Student: The target is a STAS/SEC14 domain-containing protein from Asticcacaulis.

Target sequence: MAMRSRITVRLDEERKIILFRVVGDVDGAEIVDTLMKTYAALPAPWTYHRILDMRRHDGLMHLSHIDDLRQRWQAMAGEHHNAMRGAIITHNPVSFARIGNVRTSFNNKNIYTFRDLEDGMAWVENGELPEYEMADELRFAANF

Starting minibinder: MTEKIVDVDEFPAVFADLFRELRSGYPDDFGPDPPDDDDDEFDRAISAPRYLDLTVFRDDDGRLRVRVALRRNR

A model of the two together, with the target as the first chain:
Amino acid sequence: MAMRSRITVRLDEERKIILFRVVGDVDGAEIVDTLMKTYAALPAPWTYHRILDMRRHDGLMHLSHIDDLRQRWQAMAGEHHNAMRGAIITHNPVSFARIGNVRTSFNNKNIYTFRDLEDGMAWVENGELPEYEMADELRFAANF
Amino acid sequence: MTEKIVDVDEFPAVFADLFRELRSGYPDDFGPDPPDDDDDEFDRAISAPRYLDLTVFRDDDGRLRVRVALRRNR
Repeated sequence: MAMRSRITVRLDEERKIILFRVVGDVDGAEIVDTLMKTYAALPAPWTYHRILDMRRHDGLMHLSHIDDLRQRWQAMAGEHHNAMRGAIITHNPVSFARIGNVRTSFNNKNIYTFRDLEDGMAWVENGELPEYEMADELRFAANF
Repeated sequence: MTEKIVDVDEFPAVFADLFRELRSGYPDDFGPDPPDDDDDEFDRAISAPRYLDLTVFRDDDGRLRVRVALRRNR
């Protein structure tokens, strides 16, 4: 039985990290539902760092799905919604820009987008940002 | 309780059961190694000796299913 389109979830309890990987042509609503179902199954989901690896995703999340995820997460986590770090891993430049805009618009300082999983892991584990994220921050501020 | 495939609607209950088992001590019943065709970087991101592993996928009938396992890190 071949599983070409899928979402994989792995929980690393020791490091308090939830890793998600999206592979293939997966609808954005399905991604949001899977994330929220995972969080709902945990007693305190806001105590985990979150990685969303979209490098193998064959689609594009619409802004409405991103906003739906944000609203549902804020409702679930309340004042803790911004307590832990998040990383989204993607090679798609449209996704890169789209998530950057959401981060700025909602002043969410704990979620960043990366091209490599290693960089995303360094962020959620140690709070370390690669040079290209620092350069983008400076470029954005200069153009505003 | 090595590996289960359930309907997506059963996801929260099965995940919560395995999470409770993970937290209770040293579970003695682990699933097989995950079937993954590109496992180097993503698989190495897990450093814990034991972890919960779950995959949401569509079966041949188009239904959303979930494969859930408690796995040993290799």

Tutor: All structures and binding outcomes here are computed, and none has been tested experimentally.

Student: Round one makes the binder replacements D36->E and A45->R. D36 has no steady partner, while A45 meets target M121 and hydrogen-bonds through its backbone to R15. Do they affect binding?

Tutor: Yes, they weaken it in the prediction. E36 finds no partner. R45 gains target L117 and a salt bridge to E118, but loses the R15 bond, perhaps because its bulk shifts the second helix. The starting design remains the parent, our best so far.

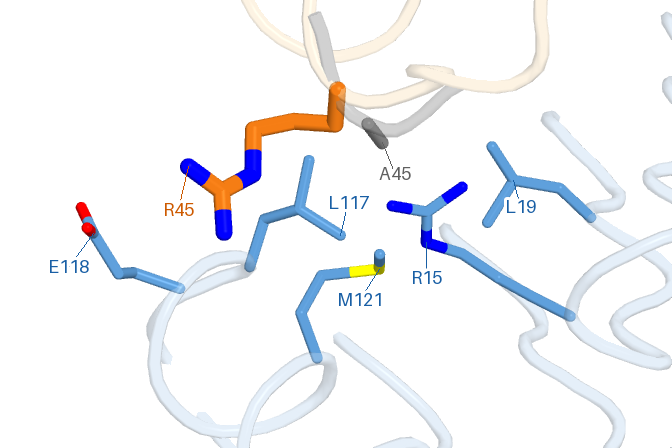
A45->R near target R15, E118 and M121, with the old side chain gray, the new orange and target residues blue. Each close-up shows one of several predicted models, with close polar atoms joined by dashes; some don't hold up in repeat predictions, and the text doesn't count them.

Student: Briefly: A45->T with D53->N? Binder D53, on the second strand, forms a salt bridge with target R10.

Tutor: They greatly impair predicted binding. T45 also loses the R15 bond, and neutral N53 touches R10 without pairing charges. Either loss could matter.

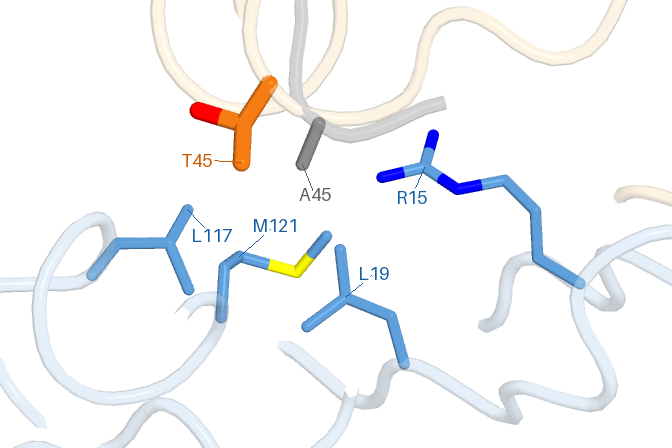
A45->T near target R15, L117 and M121.

Student: Up, down or flat after F19->H and D53->E? F19, on the first helix, lies against target L11, E13, L42 and P43.

Tutor: Predicted binding goes up, making this the parent. H19 retains those neighbors and adds hydrogen bonds to target E13 and Y48. E53 keeps the R10 bridge and reaches T8. A polar ring and a longer acid both seem suitable, though their contributions can't be separated.

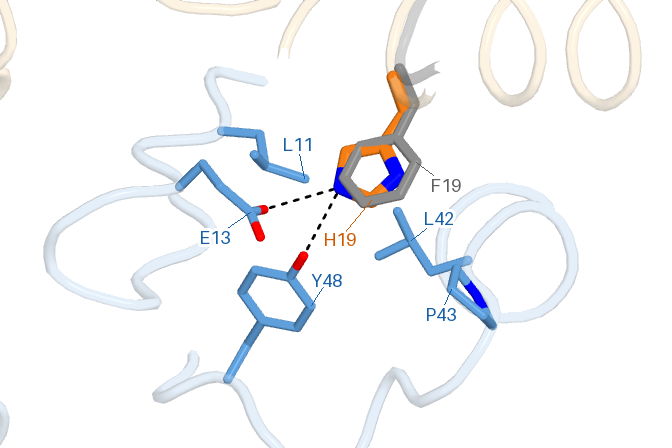
F19->H among target L11, E13, L42, P43 and Y48.

Student: Do D38->E and F57->I do anything? Loop residue D38 pairs with target R56, and F57 grazes S5 and R6.

Tutor: Not really, they're predicted to be neutral. E38 trades R56 for target R6, R21 and T8, while I57 meets R4. The arginine cluster apparently offers an acid interchangeable partners. Neither replacement is kept.

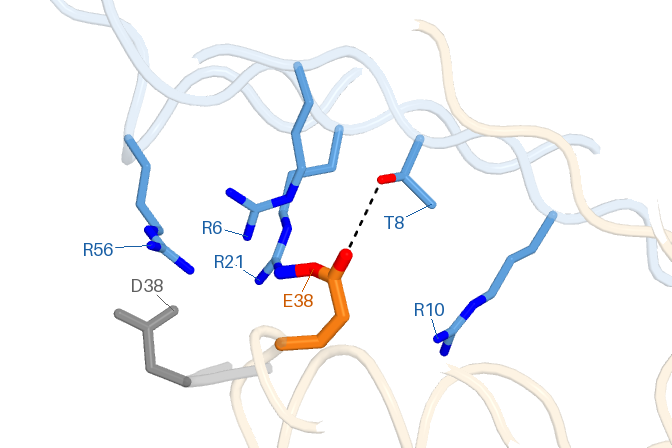
D38->E near target R6, T8, R21 and R56.

Student: What about P34->A and L64->F? Loop residue P34 skims target R10, and third-strand L64 rests against E30.

Tutor: No predicted effect, so the parent stays. Both contacts persist, suggesting little need for a particular shape.

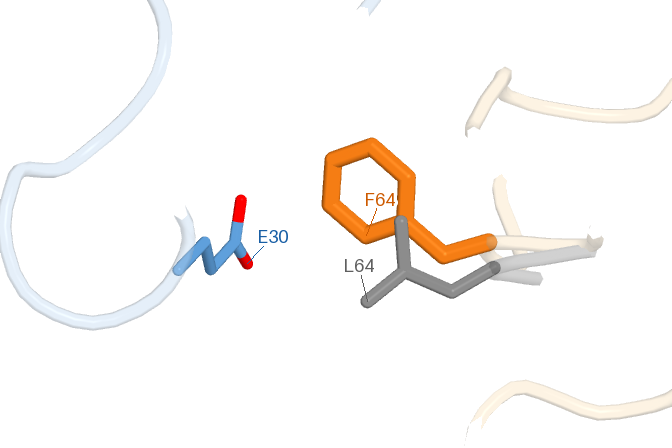
L64->F beside target E30.

Student: Which way does binding go after L22->A and Y51->L? L22 brushes target L11 and E13, and Y51 lies against R10.

Tutor: Sharply down, as modelled. A22 loses contact, and L51 only grazes R10 and L11. An aromatic face probably suits arginine's flat charged group better, though shrinking L22 might also loosen the binder's fold.

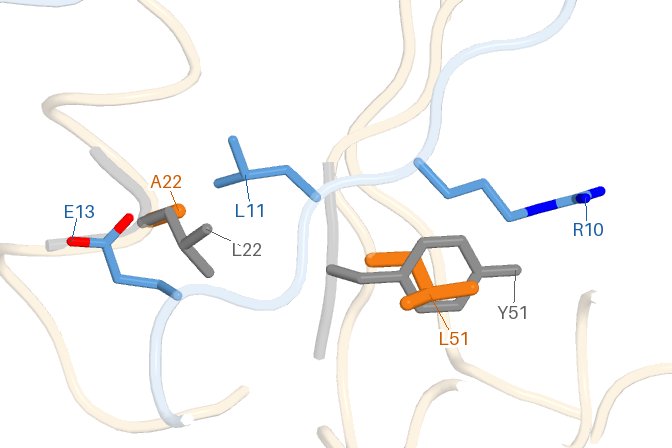
Y51->L and L22->A near target R10, L11 and E13.

Student: Does pairing L64->F with D60->W change anything? Loop residue D60 has no steady target contact.

Tutor: Not really, predicted binding holds, and the parent stays. W60 makes no steady contact either, and F64 still meets target E30. Binder R58 loses its E30 salt bridge, apparently at little cost.

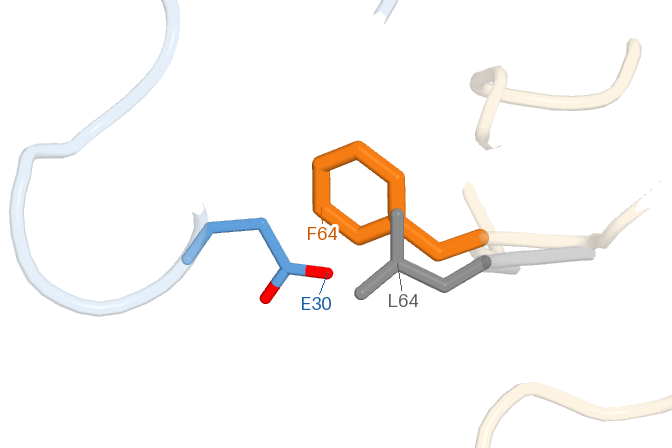
L64->F next to target E30.

Student: Briefly: L52->D and V56->K? Their backbones hydrogen-bond to those of target L11 and I7.

Tutor: They severely impair predicted binding, leaving no reliable bound structure to examine. Charged side chains plausibly disrupt the pairing of binder and target strands, or the binder's own core.

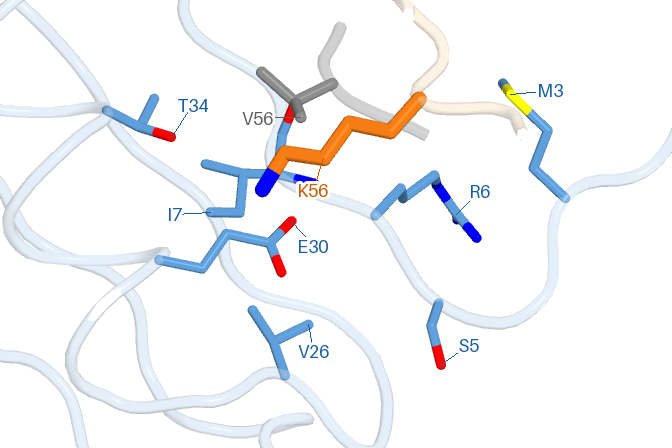
V56->K overlaid on the parent's pose, near target I7, V26, E30 and T34.

Student: Up, down or flat with A16->L and D39->S? A16 sits against target A41, and loop residue D39 pairs with R21 and R55, close to the target's acidic D53.

Tutor: Down, in the prediction. L16 only skims A41, S39 has no steady partner, and binder F15 loses target L11. Leucine may displace the first helix, and the cost of the lost bridges is uncertain.

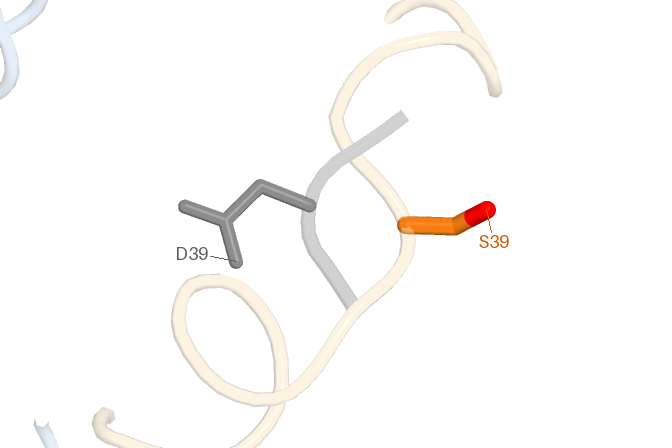
D39->S, with the old binder overlaid on the new pose and no target residue near enough to draw.

Student: Do F15->I and E53->K matter? F15 covers target L11, T38, A41 and L42, while E53 contacts T8 and pairs with R10.

Tutor: Yes, they weaken computed binding. I15 reaches only A41, and K53 puts positive charge beside R10. Poorer hydrophobic coverage and repulsion probably both contribute.

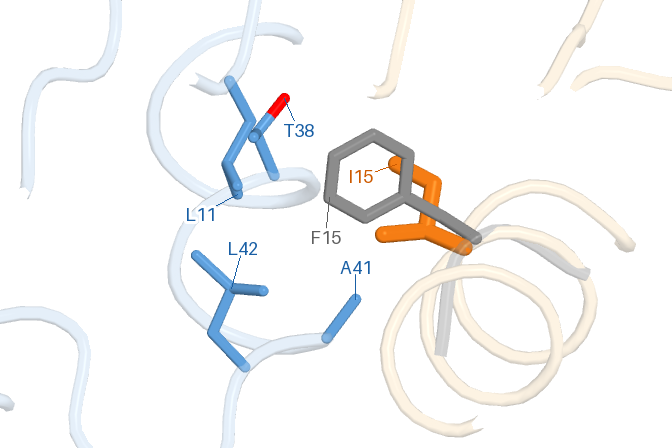
F15->I near target L11, T38, A41 and L42.

Student: And D39->H with E41->D? D39 bridges to target R21 and R55. E41, on the second helix, pairs with R55, touches L117 and hydrogen-bonds to the L117 and E118 backbone.

Tutor: They improve predicted binding and give us a new parent. H39 has no steady partner, while D41 keeps R55 and L117 but drops the backbone bonds. Binder D36 now pairs with target R6, and D40 with R21. The acidic loop may settle better, though the contacts don't fully explain the gain. Evidently D39's bridges are dispensable here.

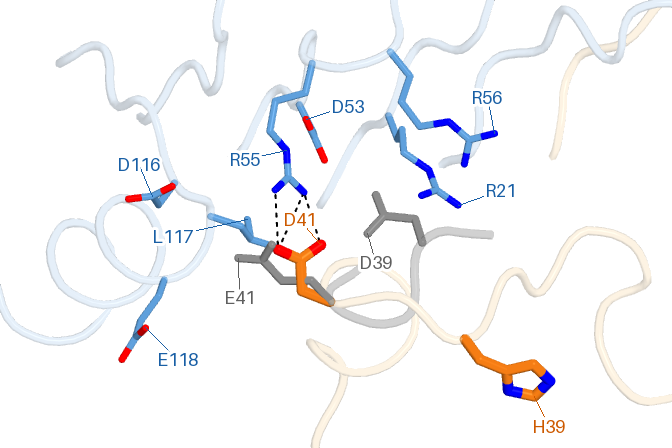
E41->D and D39->H near target R21, D53, R55 and L117.

Student: Which direction after L54->V and F57->A? L54 meets target V9 with both side chain and backbone, and F57 brushes S5 and R6.

Tutor: Predicted binding goes down. V54 keeps both V9 contacts, and A57 meets target M1 and R6, so the local contacts explain little. Smaller side chains might support the strand less well.

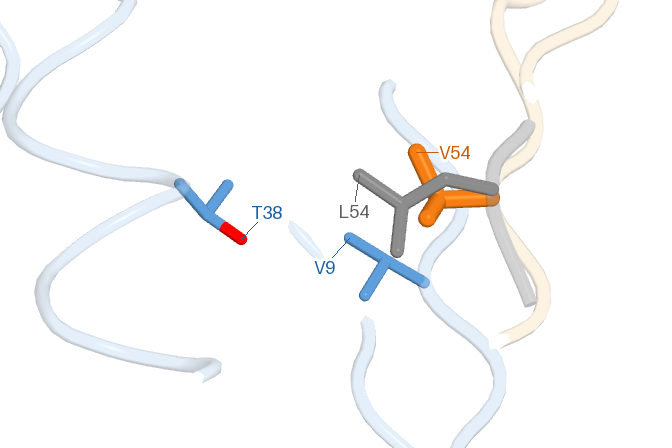
L54->V near target V9 and T38.

Student: Do S47->T and L52->V shift binding? Loop residue S47 hydrogen-bonds to target R15, and L52's backbone to L11.

Tutor: Not really, the prediction is neutral, so neither is kept. Both bonds survive, presumably because threonine retains a hydroxyl and valine suits a strand.

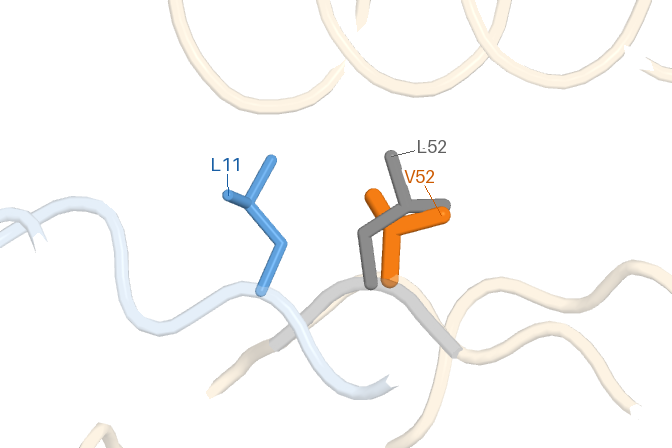
L52->V beside target L11.

Student: Briefly: F42->L with L54->V? F42, on the second helix, nestles among target T8, R10, L19, F20, R21 and D53.

Tutor: They greatly impair modelled binding. L42 retains only R10, L19 and R21, while V54 still holds V9. L54->V also featured in a milder decline, so the missing ring is the likelier cause, though it isn't isolated.

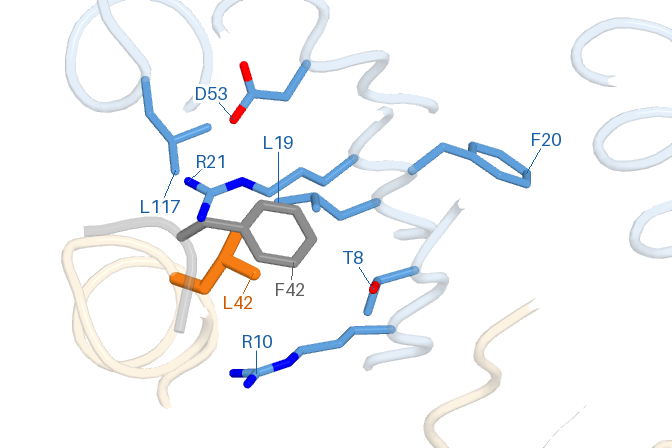
F42->L among target T8, R10, L19, F20, R21 and D53.

Student: Up, down or flat for P34->A with D43->E? P34 skims target R10, and D43, on the second helix, bridges to R10 and R21.

Tutor: Down, as computed. A34 still skims R10, but E43 loses both bridges. P34->A appeared in a neutral round, so I suspect the longer acid misplaces its charge.

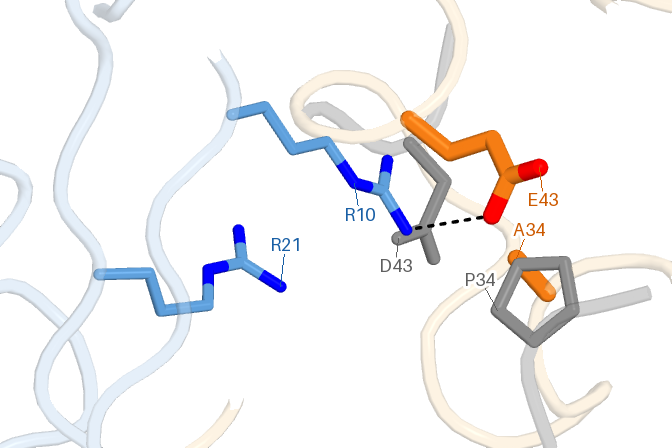
D43->E and P34->A near target R10 and R21.

Student: Do R23->K and D41->F affect binding? R23, on the first helix, pairs with target E13, and D41 pairs with R55 and touches L117.

Tutor: Yes, they're predicted to weaken it. K23 keeps E13 but approaches the target's like-charged K16. F41 keeps L117 but cannot form the R55 bridge. Both changes probably worsen the charge match.

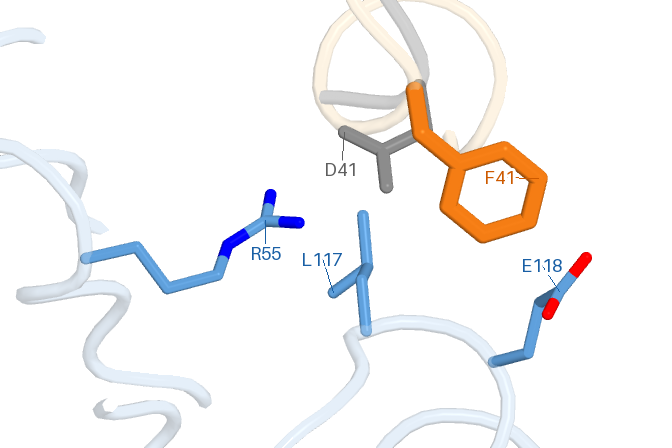
D41->F near target R55, L117 and E118.

Student: Which design comes out best overall?

Tutor: The one carrying F19->H, D53->E, D39->H and E41->D. Its predicted binding is far better than the starting design's, with a confidently modelled interface.

Final sequence: MTEKIVDVDEFPAVFADLHRELRSGYPDDFGPDPPDDDHDDFDRAISAPRYLELTVFRDDDGRLRVRVALRRNR

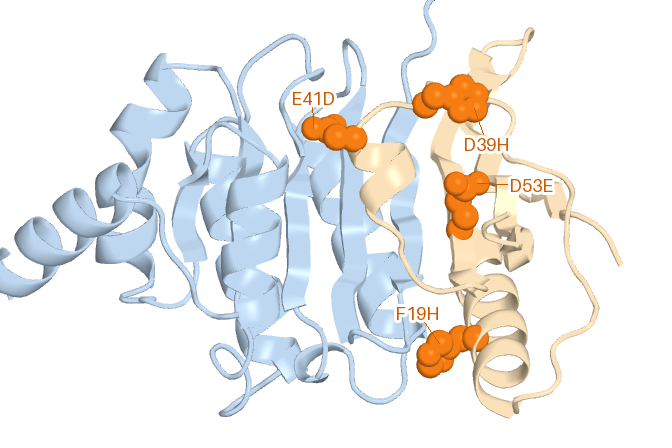
The final complex, with the target pale blue, the binder pale orange and side chains differing from the start as orange spheres.

Student: So what does this target want from a binder?

Tutor: The predictions favor a strand whose positions 52, 54 and 56 pair with target L11, V9 and I7 and stay hydrophobic. They favor aromatic rings at binder F15, F42 and Y51, and at 19 a histidine that hydrogen-bonds to target E13 and Y48.

For the target's arginines, they favor well-placed acids: binder D41 for R55, D43 for R10 and R21, and E53 for R10. Binder 47 suits a hydroxyl for target R15, while 60 and 64 look tolerant.

Replacements came in pairs, so individual effects remain inferences. Still, the predictions argue against enlarging binder A16 or A45, trimming those rings, lengthening D43, charging 52 and 56, or putting positive charge beside target R10.